User: The target is an ACT domain-containing protein from an unclassified Candidatus Omnitrophota bacterium, and the binder is a nanobody.
Target sequence: MIKNVKLAKEIVVMAEHKPGVFAAVASVLADRGISMTAVSAQAAGGVGLINFVADEHLRACDLLRKKKMPYHENGVLLVEVDDKPGIFRKLTSILASKKINILNVYGSAVKTYESCLLVLSTDNNQKASVLLRNAI
Starting nanobody, numbered straight along the chain: QVQLAETGGGLVQPGGARTLSCAASESILSIHYMGWYRQAPGKPRELVAEILDSGDTFYGDSLKGRFTISRDNAANTVNLQMNNLAPEDTALYYCNAGVKRKFFSFEYWGQGTQVTVSS

The two are predicted to dock like this:
């Protein structure tokens, strides 16, 4: 069941792929008491890519800027869901019915109040947010 | 919702000192962070200081050493001690707080208190 839908931003750190890059980002945020609520890290062609949503977005961005760690922000949907069978089928069916492409999905590793947080990127986030909000 | 009330603003002579207080409508021990921002006319709002529920403190780059943030658990306030004030410190000072609810913090702001350092 879809419980909540919100337009928000993710943070993207792109860096040369080498040991310790993710640890450096995680350490900087943890030192300031900022949680990476959901994170996806991957590497391709010598480049590391860390996408995440912080519990305190503004503070996270300010901190990365002060530490001179290059980053950018992307618009995303935050979708709070029950972790039950068929939730991804429901999400994909709603978006496919209006020909909205999912570009990226990742989620929180930990449940809070029987809920999971999905971070969703689409080719039309505004329309996706309306469609998913109607399905609550 | 958290309500924040700032006190302690006013006119100060250059080189003077002043303490700002921020009272919160909830226990400051249950608030993830509280802090102070300031905004001078024509400038963006900037971080002055913040204190986490852990007691850890952080300061704006140019303000370290002159300003001290602390909390007073008995009074349920977060205080900003400002020393050696200069005309450049003239600004509207805002208290803010972040309260964790589920996945994210919700941010609350006070109305602000004016500090004016005569030139």
């Amino acid at each position: 069941m879809i419980k909540n839908v919100k337009l928000a931003k993710e943070i993207v750190v792109m860096a040369e792929h080498k040991p310790g890059v993710f640890a450096a980002v995680a350490s900087v945020l943890a030192d300031r008491g900022i949680s990476m609520t959901a994170v996806s890290a991957q590497a391709a062609g010598g480049v590391g890519l860390i996408n995440f949503v912080a519990d305190e977005h503004l503070r996270a961005c300010d901190l990365l800027r002060k530490k001179k760690m290059p980053y950018h922000e992307n618009g995303v949907l935050l979708v709070e869901v029950d972790d039950k069978p068929g939730i991804f089928r429901k999400l994909t069916s709603i978006l496919a019915s209006k020909k909205i492409n999912i570009l990226n999905v990742y989620g929180s590793a930990v449940k809070t109040y029987e809920s999971c947080l999905l971070v969703l990127s689409t080719d039309n986030n505004q329309k996706a947010s309306v469609l998913l909000r109607n399905a609550i | 919702q958290v309500q924040l009330a700032e006190t302690g603003g006013g006119l100060v002579q250059p080189g003077g000192a002043r303490t700002l207080s921020c009272a919160a409508s909830e226990s400051i021990l249950s608030i993830h962070y509280m802090g102070w921002y300031r905004q001078a006319p024509g400038k963006p709002r900037e971080l002055v200081a913040e204190i986490l529920d852990s007691g850890d403190t952080f300061y704006g780059d140019s303000l370290k050493g002159r300003f001290t943030i602390s909390r007073d658990n008995a009074a349920n306030t977060v205080n900003l001690q400002m020393n050696n004030l200069a005309p450049e410190d003239t600004a509207l000072y805002y208290c803010n707080a972040g309260v964790k609810r589920k996945f994210f913090s919700f941010e609350y702001w006070g109305q602000g208190t004016q500090v004016t350092v005569s030139s």
The structures and the verdicts here are a prediction model's view of the interface, not laboratory results. The first step makes two substitutions, F58Y in CDR2 and K100Y in CDR3, written F58->Y/K100->Y. Would they be predicted to strengthen how the binder grips the target?

Reply: No, the predicted grip is weaker, so the starting design stays the parent. In the parent, the binder's F58 lies against the target's R32, and its K100 forms a salt bridge with the target's D55. With both tyrosines in place, the model finds no clear placement for either side chain. A likely factor is charge: tyrosine can't replace lysine's positive charge beside an acidic residue. The two changes come together, though, so their shares can't be separated.

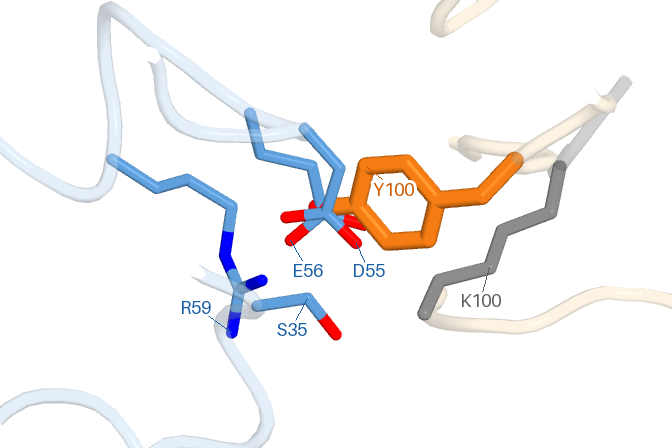
K100->Y laid onto the parent's pose, with the old side chain in gray, the new one in orange and the target's S35, D55, E56 and R59 in blue. Each close-up shows one of several predicted models, with close polar atoms joined by dashes; the text counts only contacts that most of the models share.

User: The next step is a single substitution in CDR2, D56->K. After it, how well is this binder predicted to bind?

Reply: Probably better than before, so K56 is carried forward into the new parent. D56 has no lasting contact with the target. K56 makes only a light one, with the target's D31. The likely reason is charge: a positive side chain suits the neighborhood of an acidic residue better than a negative one does. The contact is slim, so that explanation is tentative.

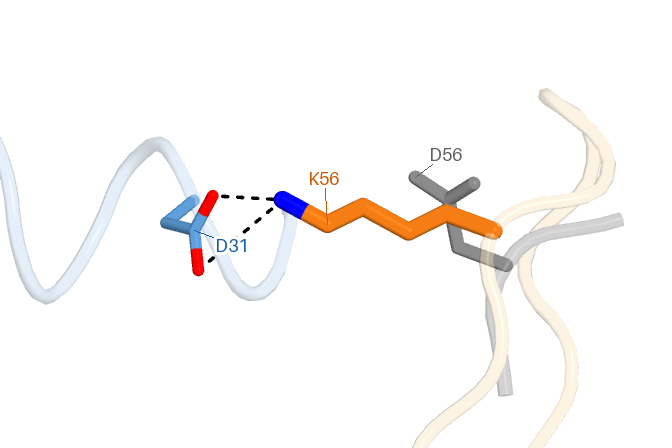
D56->K, shown with the target's D31.

User: Now E107->D, near the end of CDR3. Is it predicted to reduce how well the binder holds onto the target?

Reply: Yes, the predicted hold is greatly reduced, and E107 stays. This is a small change on paper, since both residues are acidic and aspartate is just one carbon shorter. E107 has no lasting contact with the target in the parent, and D107 has no clear placement in the model. The contacts therefore don't explain so large a drop.

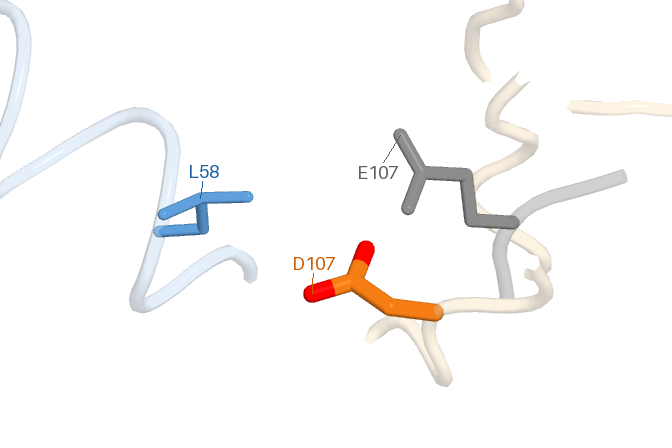
E107->D, shown with the target's L58.

User: The next step joins three substitutions, Y33->A/L52->Y/F104->H, one in each CDR. Would they tighten or loosen the predicted grip on the target?

Reply: Loosen it, by a wide margin, so the parent is unchanged. In the parent, Y33 lies against the target's E56 and R59, L52 lightly meets D31, R32, G33 and R59, and F104 rests against V53, A54, D55, L78 and L117. None of the three replacements gets a clear placement. Part of the loss may come from trading two large aromatic side chains for a tiny alanine and a more polar histidine, but the step can't say which change matters most.

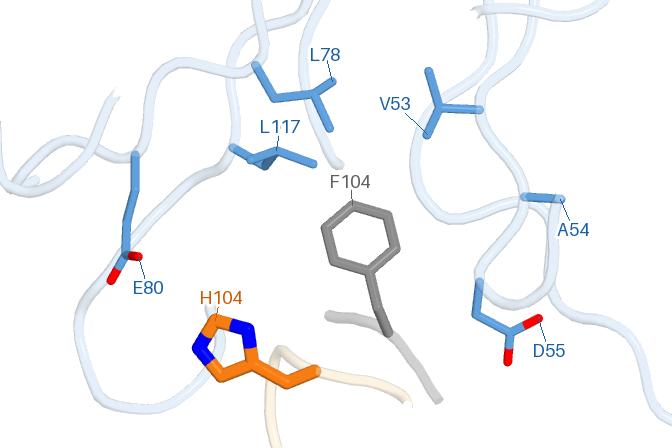
F104->H laid onto the parent's pose, with the target's V53, A54, D55, L78, E80 and L117.

User: What about S105->R alone, in CDR3? Is it predicted to improve binding to the target?

Reply: No, it is predicted to make binding much worse, and S105 is kept. In the parent, S105 shares a backbone-to-backbone hydrogen bond with the target's D55, and it both hydrogen-bonds to E56 and lies against it. Arginine's positive charge might seem welcome beside two acidic residues, yet the model finds no clear placement for R105. Size is the likelier issue: a long side chain now has to fit where a very small one sat.

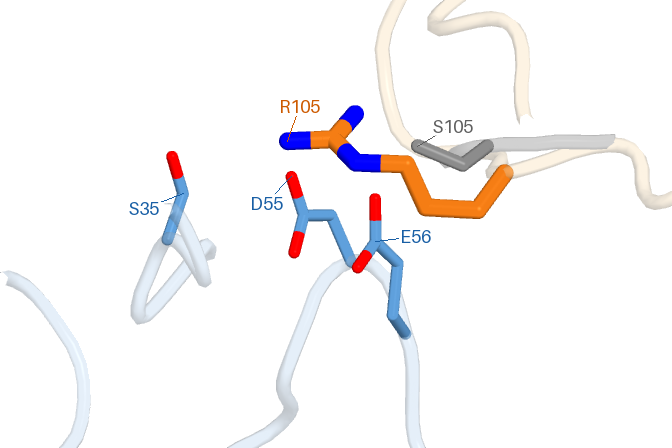
S105->R laid onto the parent's pose, with the target's S35, D55 and E56.

User: The next step pairs Y33->R in CDR1 with F104->Y in CDR3. Would this pair be predicted to strengthen the binder's grip?

Reply: Yes, the predicted grip is stronger, and both changes are carried forward. Y33 only lay against E56 and R59. R33 still rests against R59, despite the like charge, and adds a salt bridge with E56. At 104, the phenylalanine's broad contact with V53, A54, D55, L78 and L117 gives way to a tyrosine resting against K6 and L78. Around them, K100 gains a hydrogen bond to the backbone of G33, while F103 loses its backbone hydrogen bond to T37 and S105 loses its bond to E56. The new opposite-charge pair at E56 probably helps, but no variant here separates R33 from Y104.

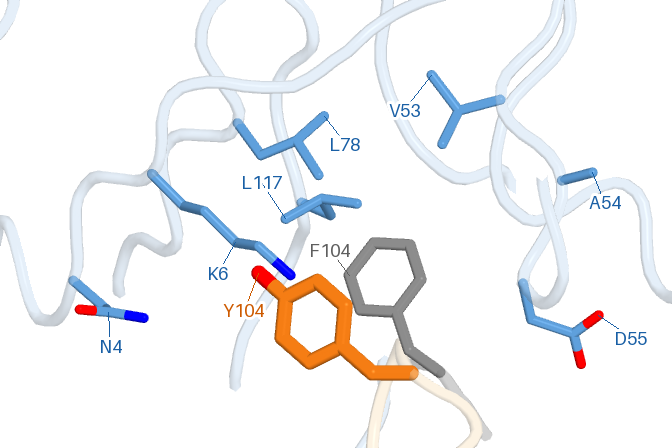
F104->Y, with the target's N4, K6, V53, A54, D55, L78 and L117.

User: On that new parent, the next step is K102->I/Y104->P, both in CDR3. How well is the binder predicted to bind after it?

Reply: Probably far less well than before, so K102 and Y104 remain. K102 forms a salt bridge with the target's E80 and lies against Y113, and Y104 rests against K6 and L78. In the variant, I102 sits against T37 and L117, and both I102 and P104 make backbone hydrogen bonds to K6. The whole pose shifts as well, and F103 trades its contacts with T37 and C116 for N4 and V5. Isoleucine has no charge to offer E80, which probably hurts, though the proline arrives in the same step.

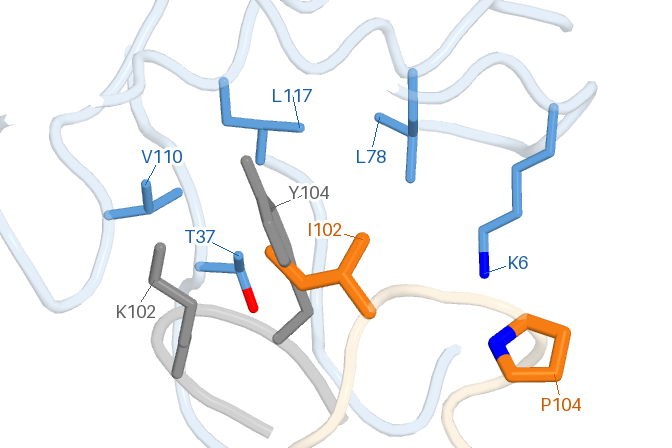
K102->I/Y104->P, with the old binder laid onto the new pose and the target's K6, T37, L78, V110 and L117.

User: Next come three CDR3 substitutions together, G98->V/K102->R/S105->A. Do they reduce the predicted hold on the target?

Reply: No, the predicted hold becomes much firmer, and all three are carried forward. G98 has no lasting contact with the target, whereas V98 lies against E56. R102 keeps the salt bridge with E80, though without the contact to Y113. A105 still rests against D55 but no longer against E56. Elsewhere, N96 and Y37 gain hydrogen bonds to R59, and R33 gains one to the backbone of R32. In exchange, E50 loses its salt bridge with R59, and L52 loses its contacts with R32 and G33. The added contacts around E56 and R59 plausibly outweigh the lost ones, but the gain belongs to the trio, not to any one member.

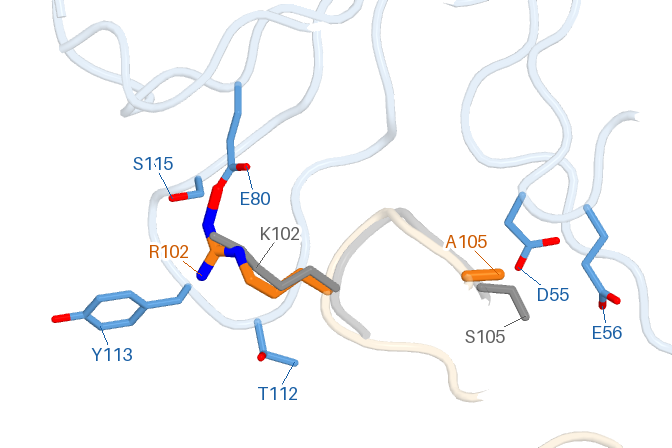
K102->R/S105->A, with the target's D55, E56, E80, T112, Y113 and S115.

User: From there, F106->Y is tried in CDR3. Would it tighten or loosen the predicted grip?

Reply: Loosen it, so F106 stays. Neither side chain has a lasting contact with the target, so any effect has to be indirect. Nearby, R33 loses its hydrogen bond to the backbone of R32, N96 loses its bond to R59, and V98 moves off E56. E50 regains a salt bridge with R59 and F58 comes to rest against D31, yet the prediction is still worse. Why a change out of the target's reach is followed by these shifts isn't clear from the contacts.

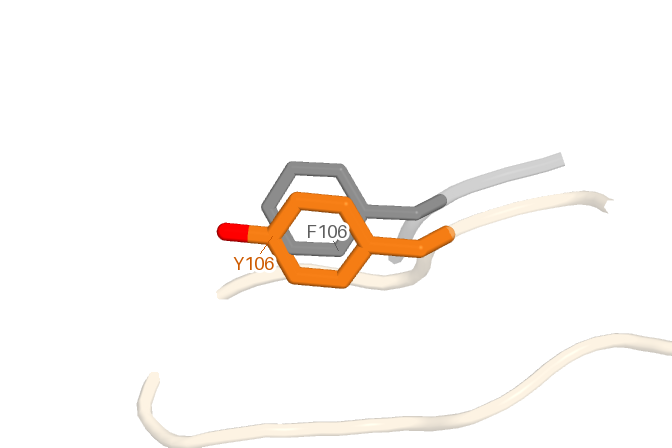
F106->Y, with no target residue close enough to be drawn.

User: The next step is V98->T/R102->G/Y104->F, again all in CDR3. Is that predicted to improve binding?

Reply: No, it is predicted to make binding worse, and the parent keeps V98, R102 and Y104. T98 still lies against E56 and even adds a hydrogen bond to R59. F104 recovers the broad contact with V53, D55, L78 and L117, but gives up Y104's hydrogen bond to N4. G102 has no lasting contact at all, so the salt bridge with E80 is gone, and K100 also loses its salt bridge with E56. The missing charge opposite E80 is the most plausible cost, though the step doesn't isolate it.

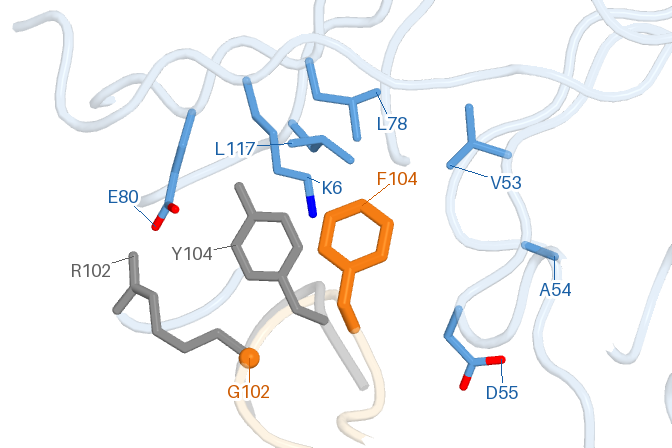
Y104->F/R102->G, with the target's K6, V53, A54, D55, L78, E80 and L117.

User: Now a single change in CDR2, L52->P. After it, how well is the binder predicted to bind?

Reply: Probably much less well than before, so L52 is retained. L52 meets D31, R32 and G33 only lightly, and P52 has no lasting contact. The wider losses are H32's contact with G33, R33's hydrogen bond to the backbone of R32, and Y37's bond to R59. E50 gains a salt bridge with R59, which doesn't make up for them in the prediction. Proline is rigid, so it may disturb the loop around it, but that is an inference.

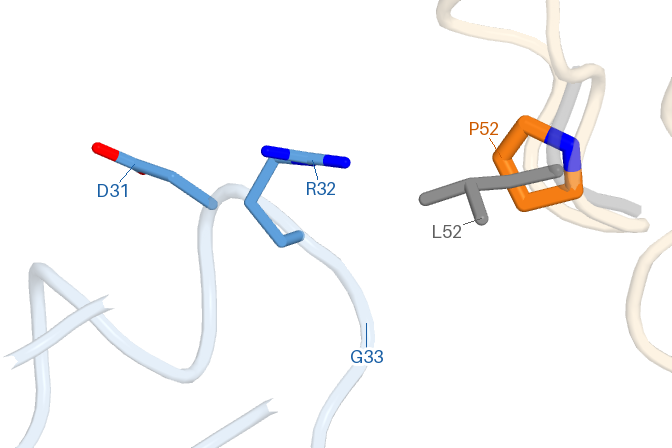
L52->P, with the target's D31, R32 and G33.

User: Then S54->T, also in CDR2. Would it strengthen the predicted grip?

Reply: No, predicted binding stays roughly where it was, and S54 is kept. Neither residue has a lasting contact with the target, and no other contact changes. Serine and threonine are both small and polar, so a neutral result is unsurprising.

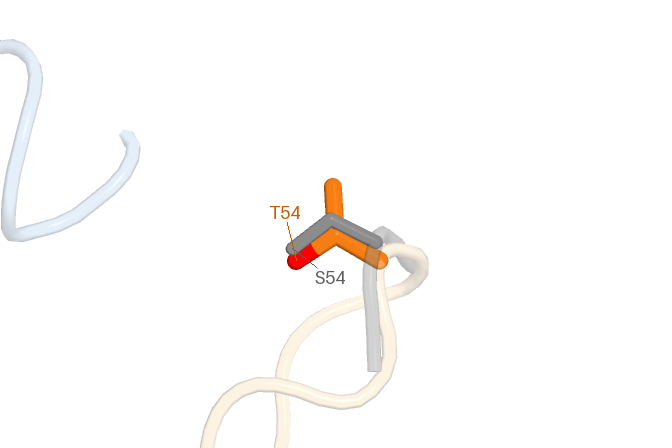
S54->T, with no target residue close enough to be drawn.

User: The next step combines R33->N in CDR1 with K100->L and F103->P in CDR3. Does it reduce the predicted hold on the target?

Reply: Yes, the predicted hold drops sharply, and none of the three is kept. R33 forms a salt bridge with E56, rests against R59 and hydrogen-bonds to the backbone of R32. K100 forms salt bridges with D55 and E56 and hydrogen-bonds to S35 and to the backbone of G33. F103 lies against T37, E80, S115, C116 and L117. The model places none of the replacements clearly. Two positive charges leave an acidic patch and an aromatic ring disappears, so a large loss is plausible, but the shares are unknown.

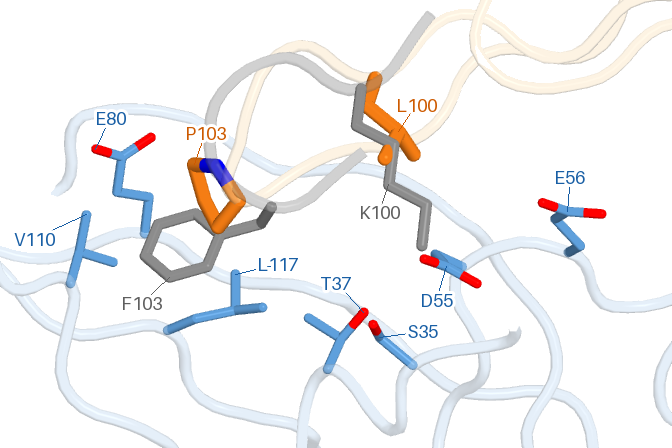
F103->P/K100->L, with the target's S35, T37, D55, E56, E80, V110 and L117.

User: R33->N returns in the next step, this time with R102->K and F103->W. Would that tighten or loosen the predicted grip?

Reply: Loosen it greatly, so the parent stands. K102 keeps the salt bridge with E80 and adds contact with Y113, and W103 covers everything F103 did plus T112. N33, however, only grazes E56 and R59. Y37 and N96 also lose their hydrogen bonds to R59, and K100 loses its bond to S35. Asparagine's lack of charge beside E56 is the clearest deficit, although the bulkier tryptophan could also contribute.

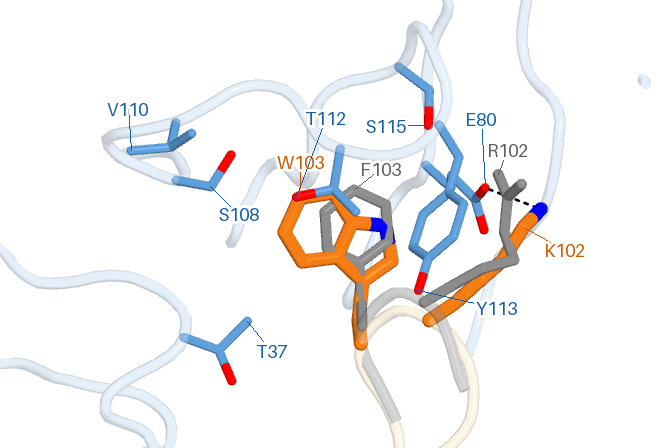
F103->W/R102->K, with the target's T37, E80, S108, V110, T112, Y113 and S115.

User: Next, position 103 changes by itself, F103->S. Is it predicted to improve binding?

Reply: No, it is predicted to make binding far worse, and F103 stays. With only one substitution, this loss can be pinned on position 103. F103 spreads across T37, E80, S115, C116 and L117, while S103 lightly meets T37 and D55. R102's salt bridge with E80 and K100's hydrogen bond to S35 vanish too. Serine is probably too small and too polar to replace a large hydrophobic ring here.

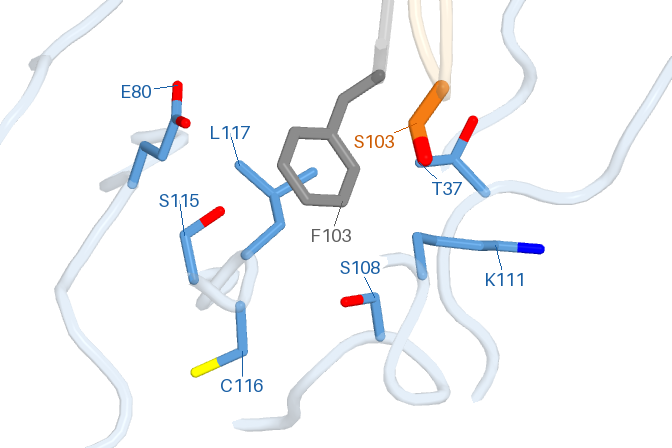
F103->S, with the target's T37, E80, S108, K111, S115, C116 and L117.

User: The next step is E50->Y in CDR2 with N96->D and A105->Y in CDR3. How well is the binder predicted to bind with all three?

Reply: Probably much less well than before, so E50, N96 and A105 remain. E50 forms a salt bridge with R32, N96 hydrogen-bonds to R59, and A105 rests against D55. The model gives none of the new side chains a clear placement. Losing E50's negative charge opposite R32 is one likely cost, and the much larger side chain at 105 may be another, but the three can't be untangled.

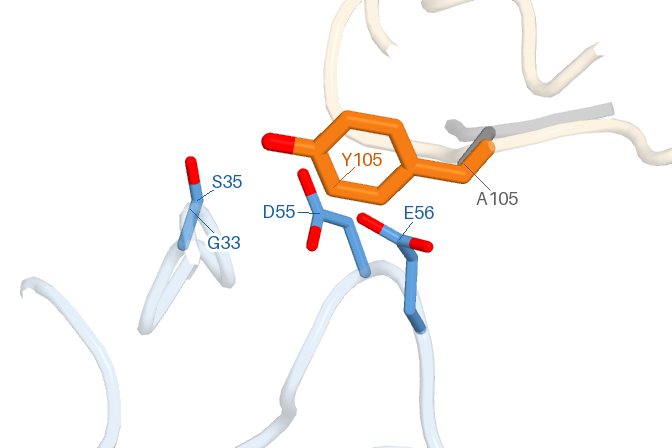
A105->Y laid onto the parent's pose, with the target's G33, S35, D55 and E56.

User: Now D53->N, in CDR2. Would it strengthen the predicted grip?

Reply: No, predicted binding is about the same, and D53 stays. Neither D53 nor N53 has a lasting contact with the target. Y104 picks up a hydrogen bond to E80, with no visible benefit in the prediction. Removing a charge that isn't engaging the target seems to matter little here.

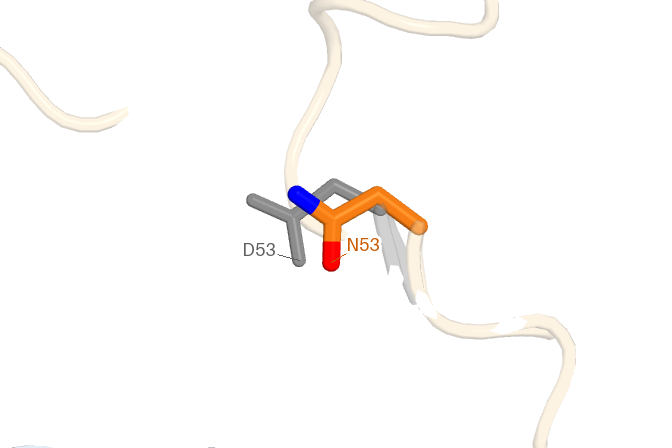
D53->N, with no target residue close enough to be drawn.

User: And R33->Y/F103->Y, in CDR1 and CDR3? Does this pair reduce the predicted hold?

Reply: Yes, considerably, and the parent keeps R33 and F103. Neither tyrosine gets a clear placement. Y33 restores the starting residue and gives up the charge that pairs with E56. Y103 keeps an aromatic ring but adds a polar hydroxyl where F103 lies against T37, E80, S115, C116 and L117. Either change could be costly, and the pair doesn't show which one is.

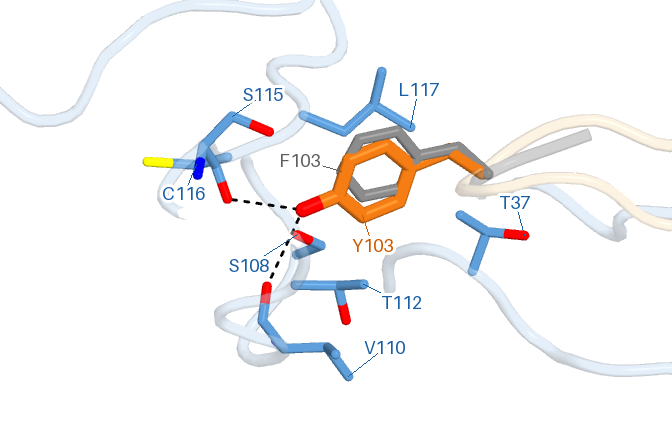
F103->Y, with the target's T37, S108, V110, T112, S115, C116 and L117.

User: Which design stands as the best, then, and how does it differ from the start?

Reply: It is the parent formed by G98->V/K102->R/S105->A, which also carries D56->K and Y33->R/F104->Y. It is predicted to bind much better than the starting design, and the model is confident of its interface.
Best design: QVQLAETGGGLVQPGGARTLSCAASESILSIHRMGWYRQAPGKPRELVAEILDSGKTFYGDSLKGRFTISRDNAANTVNLQMNNLAPEDTALYYCNAVVKRRFYAFEYWGQGTQVTVSS

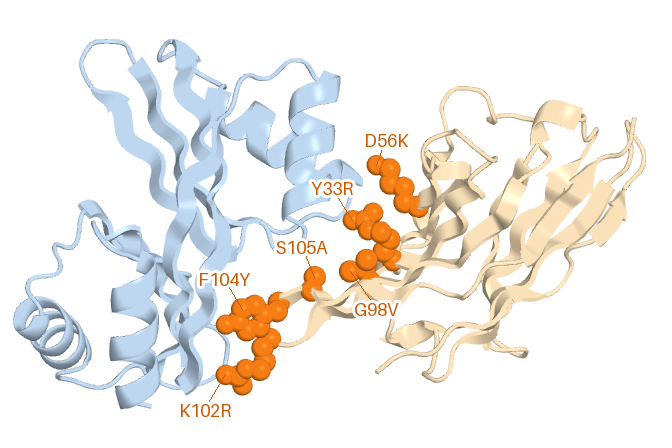
The whole complex, with the target in pale blue, the binder in pale orange and the side chains that differ from the start as orange spheres.

User: What does this target want from a binder?

Reply: The predictions favor a hydrophobic anchor surrounded by well-matched charges. The anchor is F103, against the target's T37, E80, S115, C116 and L117. Serine alone there is predicted to be very costly, and every step with proline, tryptophan or tyrosine also fares far worse, though those steps carry other changes.

Around it, the target's acidic D55, E56 and E80 favor positive side chains. K100 serves D55 and E56, R33 serves E56, and position 102 serves E80. Steps that remove these charges all do worse, always in combination. At 102, lysine and arginine both make the salt bridge, so the predictions don't cleanly rank them. On the other side, the target's basic R32 and R59 suit the acidic E50 and the polar N96. E107 is best left alone: even aspartate is predicted to be far worse, and in the best design E107 forms a salt bridge with R59.

Position 105, beside D55, seems to want a small residue. Arginine alone does much worse there, and tyrosine does so in company, while alanine belongs to a successful trio. Position 104 is less settled: tyrosine appears in the best design, phenylalanine makes broader contacts, and histidine and proline appear only in steps that fare much worse.

Away from direct contact, S54->T and D53->N are predicted to change little, but F106->Y is unfavorable, so a residue that doesn't touch the target isn't automatically free to change. Proline at 52 is also best avoided. Overall, the predictions favor keeping F103 and the matched charges, keeping 105 small, and testing combined changes one at a time before crediting any of them.